The binder covers a patch of the target where an exposed β-strand and the loop leading into it lie beside helices, offering backbone groups, hydrophobic side chains and several arginines. The target is a DUF6894 domain-containing protein from Sphingomonas sp. BK235, and the binder is a 124-residue nanobody.

Target sequence: MALRFFHLRGVDEVLDQTGCEVDGLDIVRSTALRAARDVMSGDVREGKLDLRLRIDVETQDGAVIYSLPFARAISLFKNAEAA

Starting nanobody: QVQLQESGGGLVQAGGSLKLSCTASGLTVSDYAMGWFRQIARKKREFVASILGFGGTTNYLDSVKGRFIISRDDAKNTLYLQMNSLKPEDTAVYYCAASEFYDSKTGRIEPEYWGQGTQVTVSS

Predicted complex (target, then binder):
Amino acid sequence: MALRFFHLRGVDEVLDQTGCEVDGLDIVRSTALRAARDVMSGDVREGKLDLRLRIDVETQDGAVIYSLPFARAISLFKNAEAA
Amino acid sequence: QVQLQESGGGLVQAGGSLKLSCTASGLTVSDYAMGWFRQIARKKREFVASILGFGGTTNYLDSVKGRFIISRDDAKNTLYLQMNSLKPEDTAVYYCAASEFYDSKTGRIEPEYWGQGTQVTVSS
Repeated sequence: MALRFFHLRGVDEVLDQTGCEVDGLDIVRSTALRAARDVMSGDVREGKLDLRLRIDVETQDGAVIYSLPFARAISLFKNAEAA
Repeated sequence: QVQLQESGGGLVQAGGSLKLSCTASGLTVSDYAMGWFRQIARKKREFVASILGFGGTTNYLDSVKGRFIISRDDAKNTLYLQMNSLKPEDTAVYYCAASEFYDSKTGRIEPEYWGQGTQVTVSS
């Protein structure tokens, strides 16, 4: 178990001041994914989806060890449009 | 899925220069921690240089600082290693590497994806 901080970064910034105890890199990846999707879910209710954002995972010592861009957290399906 | 393809290796005389390229597909080089490693015959792969996706911070093996320059071209999705003032001890197979996980303070990466390698041979 290690304390990790899941920050919102990019064109906007919201720092995680609480942190989350996680056990291993697979849990870091899945927790970041849930954090990204939680933000996007709230943003969609406000009528926006900004894929320029990311989740940065930071250790207690301030090292970033993982970054998940929002574009990698979801799949978008659209009708093909004529050029 | 992810593919990394190196090119630009070859034979060069000591004091010469080479520029290595690594073209990526299935990942975006600006989103990943990217790096170059080298393998001198029968030894473990040695870290050479890295460039972190966000911020573009670069890190180098001490013995190559000032001689090697890592860079990337986001539009071409390509990682580069400019190697100057080459020495015979730089002779190795050079590998492009990518990882989602890294250490932002040291610039070290734990590669998840590897290219097939390109041979660099420096003759005296």

Every structure and every change in binding described here comes from prediction, with nothing measured at the bench. Residues are numbered sequentially along each chain, without an antibody numbering scheme. Each trial mutates the incumbent, the best design up to that point, and is compared with it.

## Trial 1: position 102

What happens with Y102→P, in the nanobody's CDR3?

Result: A large predicted loss, and the starting design stays. Y102 lies against target V64 and I65, hydrogen-bonds to S67, and pairs its backbone with that of I65. The proline variant cannot be placed reliably. Proline lacks both an aromatic ring and a backbone NH, so it probably disrupts the packing and the strand pairing together.

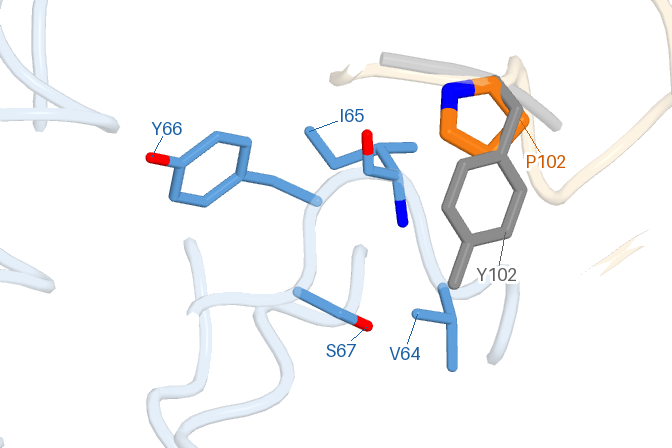
Y102→P, laid onto the incumbent's pose near target V64, I65, Y66 and S67, with the old side chain gray, the new one orange and the target blue. These views use one predicted model apiece and draw its polar contacts as dashes; some don't hold up in repeat predictions, and the text doesn't count them.

## Trial 2: positions 32 and 54

How does the nanobody fare with Y32→N in CDR1 and F54→Y in CDR2?

Result: It ranks about level, and neither mutation is kept. Y32 rests against target R72 and hydrogen-bonds to it, whereas N32 makes no lasting contact. Y54 covers target R54 and S67 just as phenylalanine does. The contacts of Y32 look dispensable, unless one mutation masks the other.

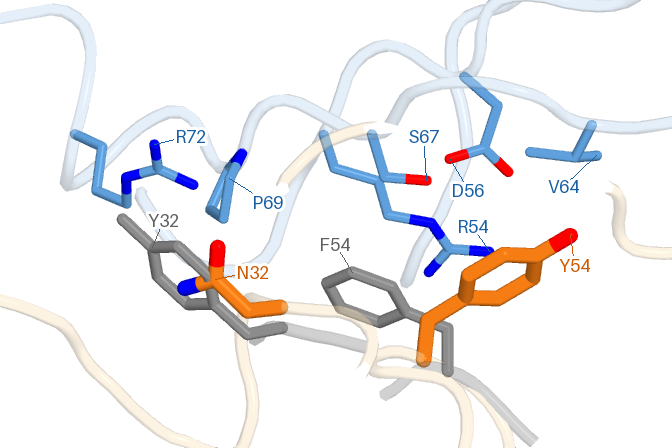
F54→Y and Y32→N, with target R54, S67, P69 and R72.

## Trial 3: positions 100 and 104

What do E100→K and S104→R do to CDR3?

Result: They are expected to reduce affinity sharply and are discarded. E100 forms salt bridges with target R29 and R72 and hydrogen-bonds to Y66, while S104 hydrogen-bonds to the backbone of target V64. No dependable complex emerges for the variant. Lysine facing arginines is a likely cause, though a bulky arginine at 104 may also interfere.

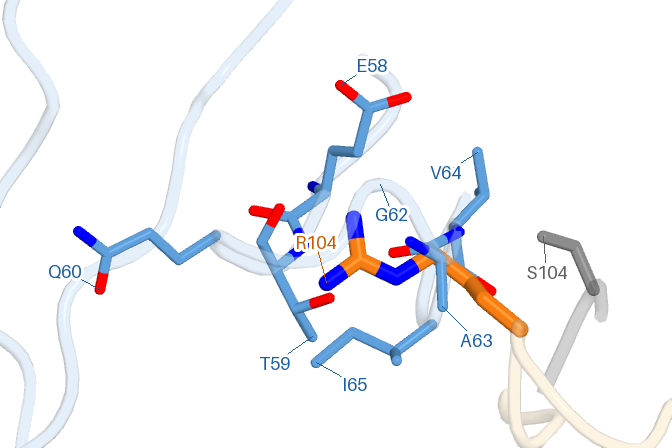
S104→R, laid onto the incumbent's pose beside target E58, G62, A63 and V64.

## Trial 4: positions 32 and 100

What if Y32→F is paired with E100→R?

Result: The pair ranks far lower and is dropped, with its position on the target uncertain. F32 lacks the hydroxyl that tyrosine can offer target R72, and R100 reverses the charge facing target R29 and R72. Since trial 2 tolerates losing Y32, charge reversal is the stronger suspect.

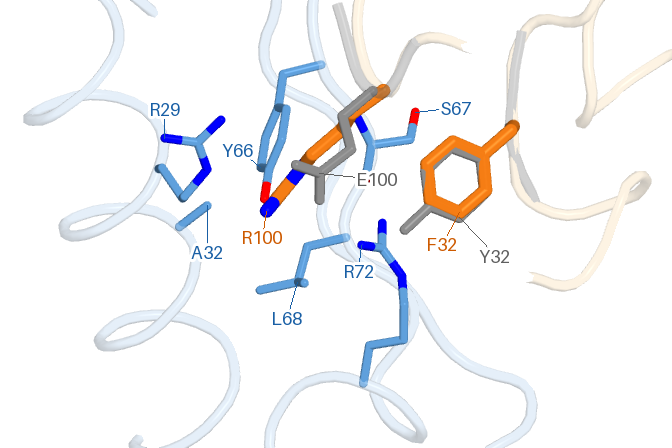
E100→R and Y32→F, laid onto the incumbent's pose near target R29, Y66 and R72.

## Trial 5: position 31

How does D31→A in CDR1 compare?

Result: It is expected to enhance affinity, and this variant becomes the incumbent. Both residues sit against target P69. A proline ring offers a carboxylate no hydrogen bond, so alanine plausibly makes the contact without the cost of stripping water from a charge. The gain comes even though the nanobody's Y102 loses its hydrogen bond to target S67.

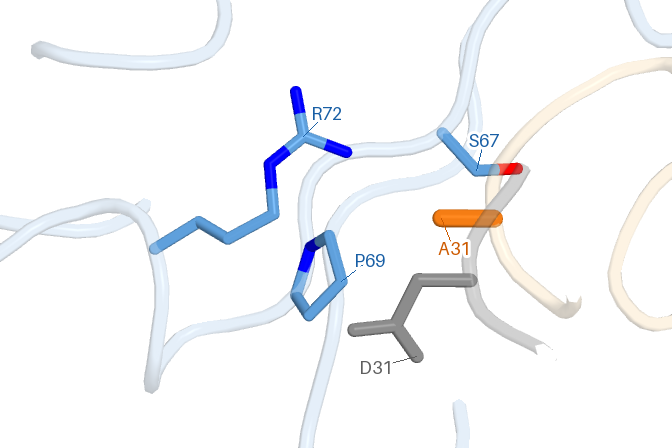
D31→A, with target S67, P69 and R72.

## Trial 6: positions 32 and 103

What follows from Y32→K in CDR1 with D103→T in CDR3?

Result: The variant underperforms badly in silico and is set aside. In the incumbent, Y32 leans on target R72, and D103 only grazes target A63, V64 and I65. The variant has no trustworthy placement. Lysine may repel R72, or β-branched threonine may distort CDR3; this trial cannot separate the two.

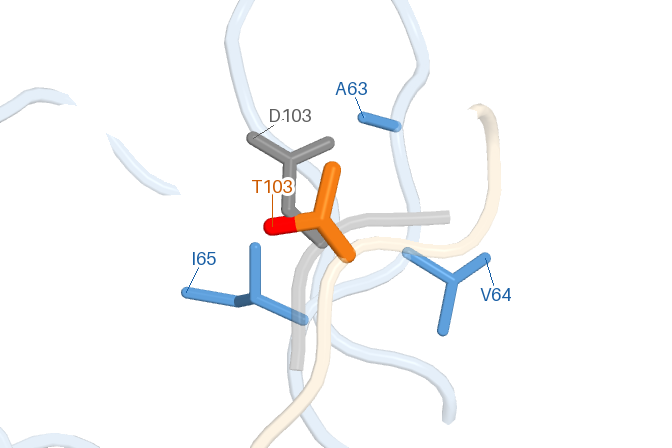
D103→T, with target A63, V64 and I65.

## Trial 7: position 27

What is the effect of L27→F in CDR1?

Result: A predicted gain, so F27 joins A31 in the incumbent. L27 has no consistent contact with the target, and F27 merely brushes target R72. That hardly explains the improvement. The larger ring may instead settle CDR1 into a more suitable shape.

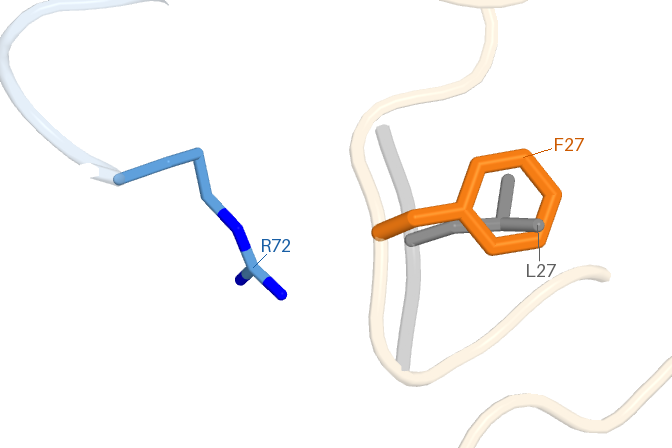
L27→F, with target R72.

## Trial 8: positions 28 and 31

How do T28→D and A31→D, both in CDR1, play out?

Result: They are expected to hurt considerably, and the incumbent stands. T28 lightly touches target P69 and R72, but D28 loses even that. D31 lies against both target residues without forming a salt bridge, and the nanobody's Y102 regains its hydrogen bond to target S67. The loss agrees with trial 5, although D28 may share the blame. A nearby arginine does not guarantee an acid a partner.

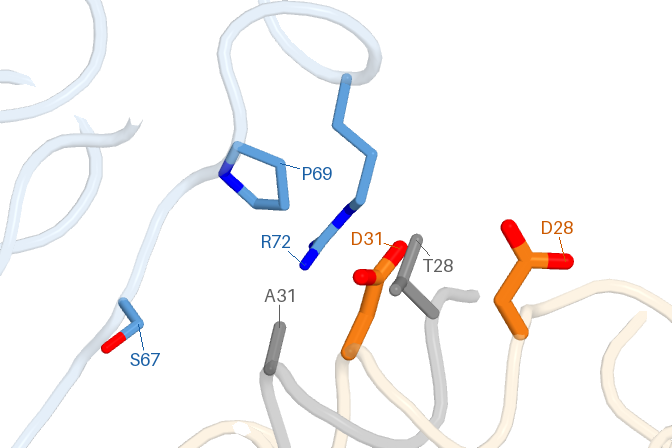
A31→D and T28→D, with target S67, P69 and R72.

## Trial 9: positions 54 and 101

What comes of F54→I in CDR2 together with F101→L in CDR3?

Result: The design ranks much lower and is not retained. F54 covers target R54, S67 and P69, while F101 nestles among target L25, V28, R29 and Y66, where helix meets strand. With both rings gone, the prediction finds no convincing binding mode. Leucine may underfill the hydrophobic site at 101, but neither mutation is tested alone.

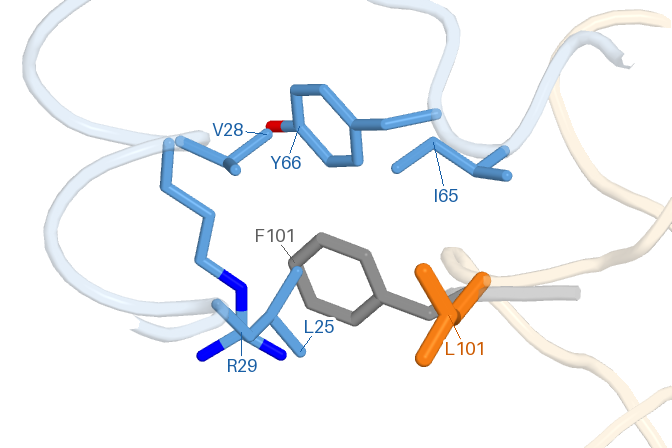
F101→L, with target L25, V28, R29 and Y66.

## Trial 10: positions 26 and 27

Where do G26→S and F27→L leave CDR1?

Result: A predicted loss, so G26 and F27 remain. Both skim target R72, and neither replacement keeps a regular contact. Returning to leucine undoes the mutation of trial 7, which could account for the drop. Serine may also restrict a backbone shape that glycine allows.

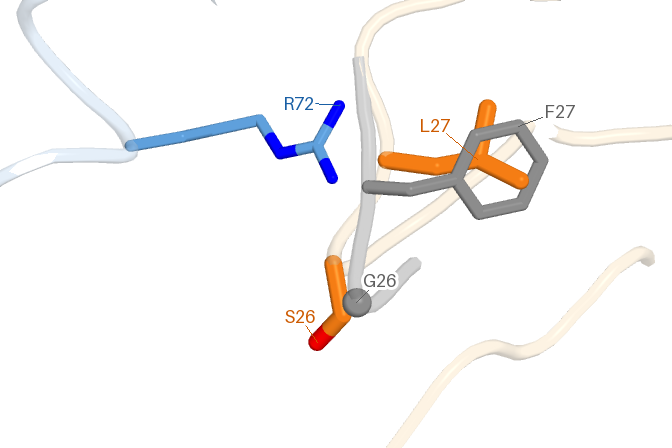
F27→L and G26→S, with target R72.

## Trial 11: positions 55 and 104

What happens when G55→R in CDR2 accompanies S104→D in CDR3?

Result: The variant outperforms the incumbent in silico, and both mutations are carried forward. G55 has no stable contact, whereas R55 forms a salt bridge with target E58, hydrogen-bonds to the backbone of G62 and lies against V64. It also comes near the like charge of target R9. D104 preserves serine's packing and hydrogen bonds with target V64. The new arginine contacts offer an explanation, but aspartate may contribute too.

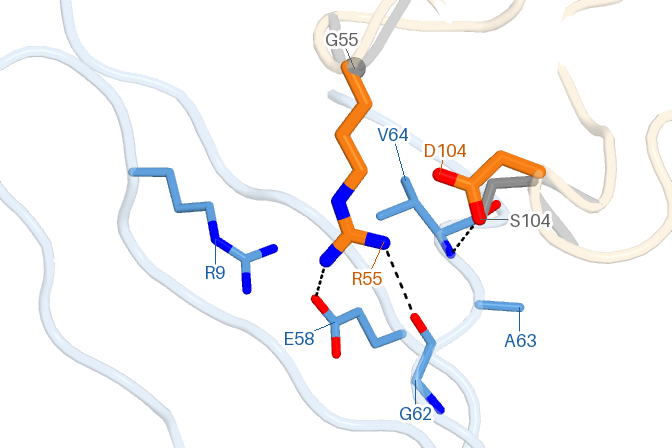
S104→D and G55→R, with target R9, E58, G62 and V64.

## Trial 12: positions 27 and 104

How does the design respond to F27→R in CDR1 and D104→L in CDR3?

Result: Predicted affinity falls steeply, and neither mutation is adopted. In the current incumbent, the backbone of F27 hydrogen-bonds to target R72, and D104 bonds to the backbone of target V64. The variant's placement is unreliable. R27 could bring positive charge near R72, while leucine lacks the side-chain oxygen with which serine or aspartate can hydrogen-bond.

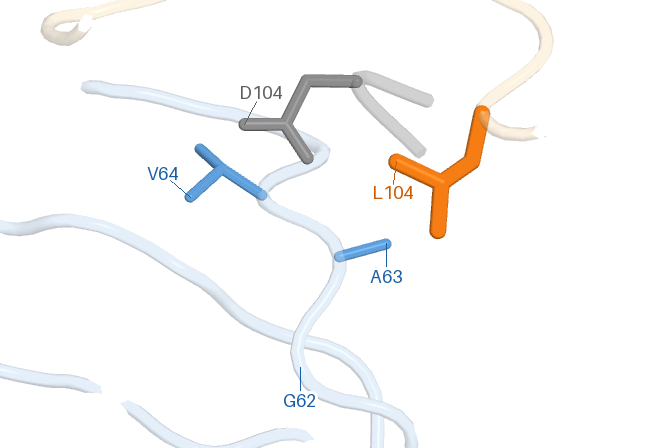
D104→L, laid onto the incumbent's pose beside target G62, A63 and V64.

## Trial 13: position 103

What does D103→W do in CDR3?

Result: It is expected to hurt severely, so D103 stays. Aspartate makes only glancing contact with target A63, V64 and I65, yet the tryptophan variant has no credible docked position. Those contacts do not explain so large an effect. Aspartate may support the turn between its backbone-bonded neighbors, a role that would also fit the loss with threonine in trial 6.

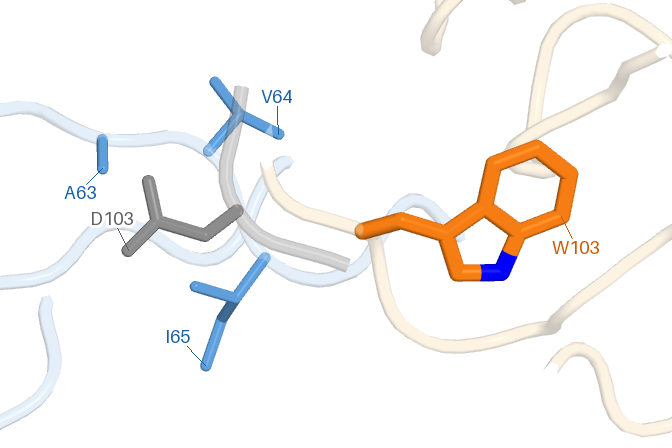
D103→W, laid onto the incumbent's pose near target A63, V64 and I65.

## Trial 14: positions 52 and 102

How do L52→V in CDR2 and Y102→F in CDR3 compare with the incumbent?

Result: The pair ranks higher and forms the new incumbent. Neither residue at 52 engages the target consistently. F102 keeps the backbone pairing with target I65 and the packing against V64 and I65, and it also reaches Y66. The nanobody's K105 gains contact with target G62. A ring without the hydroxyl may fit this strand better, though V52 could help indirectly.

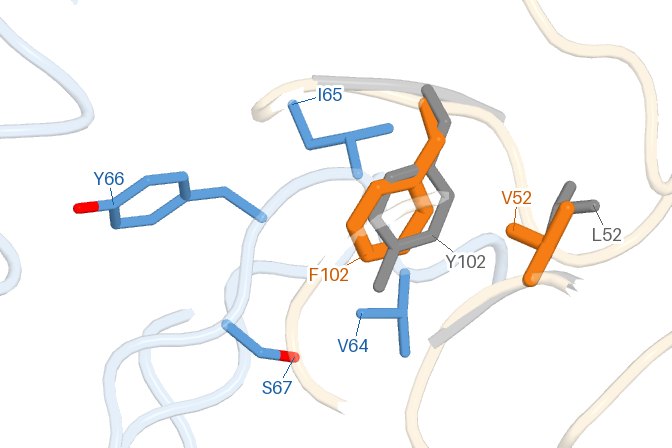
Y102→F and L52→V, with target V64, I65, Y66 and S67.

## Trial 15: position 28

What changes with T28→Y in CDR1?

Result: The ranking is essentially unchanged, and T28 is retained. Threonine here touches target P69 and hydrogen-bonds to R72. Tyrosine gives up that bond but spreads across target P69, A71 and R72. Meanwhile, the backbone hydrogen bond to R72 shifts from the nanobody's F27 to G26, and its F54 loses contact with target P69. The gains and losses appear to cancel.

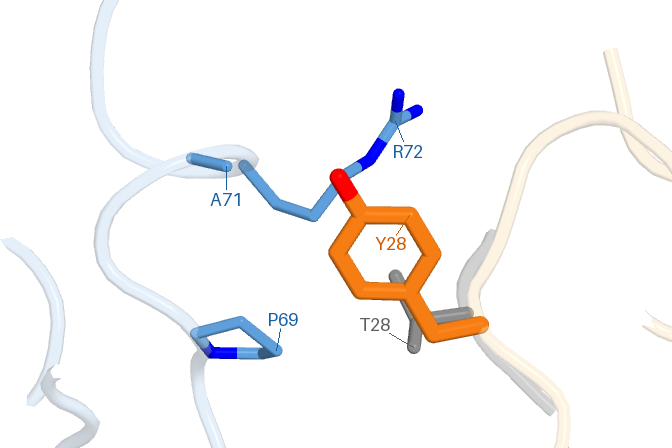
T28→Y, with target P69, A71 and R72.

## Trial 16: positions 104 and 105

What is the outcome of D104→S with K105→V in CDR3?

Result: A large predicted loss, leaving the incumbent in place. S104 keeps aspartate's contacts with target V64. K105 hydrogen-bonds to the backbone of target D61 and lies along G62 and A63, but V105 reaches only A63. The nanobody's T28 also slips off target P69. Losing lysine's reach seems the likelier cause, although aspartate's charge may matter as well.

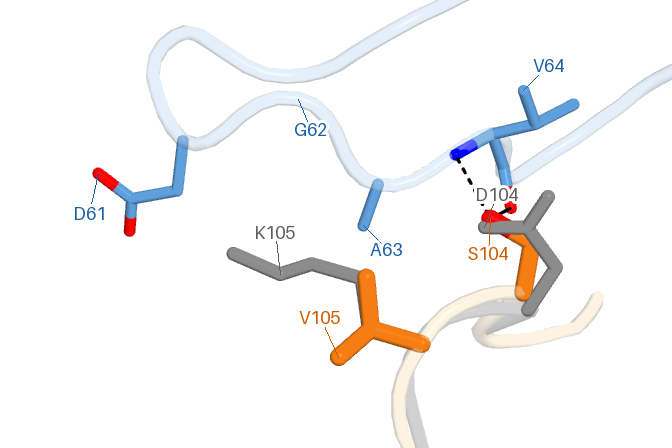
D104→S and K105→V, with target D61, G62, A63 and V64.

## Trial 17: position 54

How does F54→P in CDR2 fare?

Result: There is no appreciable predicted change, and F54 stays. Proline still meets target R54 and S67, though it no longer reaches P69. An aromatic ring therefore seems unnecessary here, which points further toward F101→L as the trouble in trial 9, without clearing isoleucine.

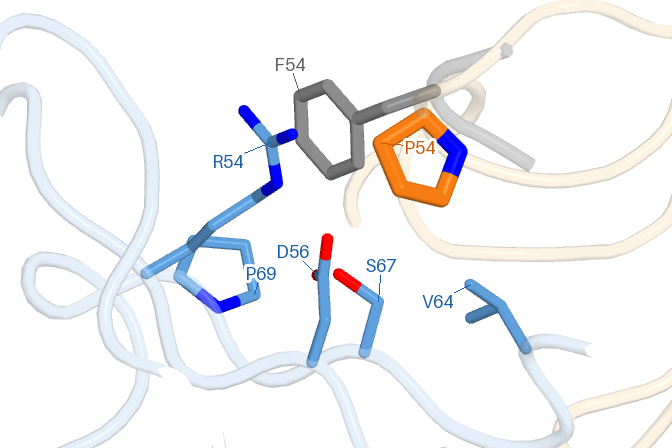
F54→P, with target R54, S67 and P69.

## Trial 18: positions 31 and 102

What happens with A31→D in CDR1 and F102→Y in CDR3?

Result: The variant ranks far lower and is rejected. A31 touches target S67 and P69, while D31 keeps only P69. Y102 retains the backbone pairing with target I65 but loses Y66. The nanobody's E100 gains a hydrogen bond to target Y66, but its F27 and T28 lose theirs to target R72, and T28 leaves P69. Aspartate may unsettle CDR1, though both reversions could contribute.

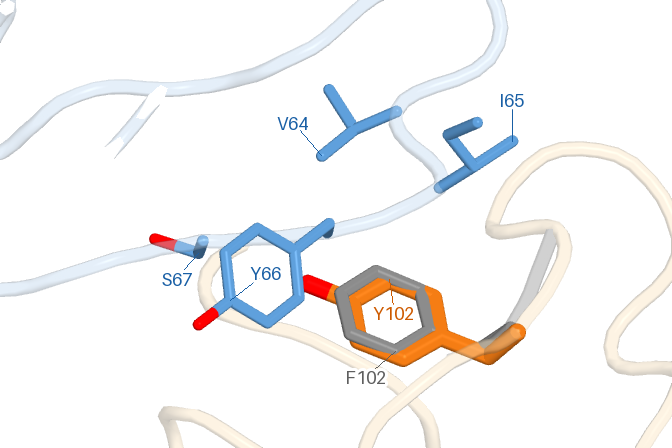
F102→Y, with target V64, I65, Y66 and S67.

## What this target asks of a binder

The best design overall is the one from trial 14, carrying L27→F, D31→A, L52→V, G55→R, Y102→F and S104→D. It ranks far higher than the start, and its interface is predicted with confidence.

Final nanobody: QVQLQESGGGLVQAGGSLKLSCTASGFTVSAYAMGWFRQIARKKREFVASIVGFRGTTNYLDSVKGRFIISRDDAKNTLYLQMNSLKPEDTAVYYCAASEFFDDKTGRIEPEYWGQGTQVTVSS

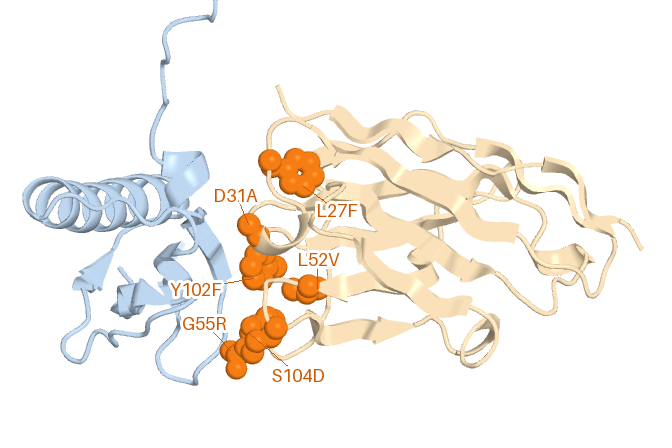
The whole final complex, with the target pale blue, the binder pale orange and the side chains that differ from the start as orange spheres.

The predictions favor an interface carried by CDR3. They favor an acid at 100 to pair with target R29, and phenylalanine at 101 among target L25, V28, R29 and Y66. Position 102 suits an aromatic residue, with phenylalanine in the best design, whose backbone can pair with target I65. Aspartate at 103 is worth keeping despite its slight contact. A small polar residue at 104 bonds to target V64, and lysine at 105 reaches the backbone of target D61.

In CDR1, the predictions favor phenylalanine at 27 and alanine at 31, near target R72 and P69 respectively. Position 28 accepts threonine or tyrosine, and position 54 in CDR2 accepts phenylalanine, tyrosine or proline. R55 belongs to a favorable pair, but its contacts are not among the main ones in the final model, so its role is uncertain.

The clearest things to avoid, according to the predictions, are proline at 102, tryptophan at 103 and aspartate at 31. Evidence from paired mutations also argues against positive charge at 100, a smaller side chain at 101, bulk at 104 and shortening the lysine at 105.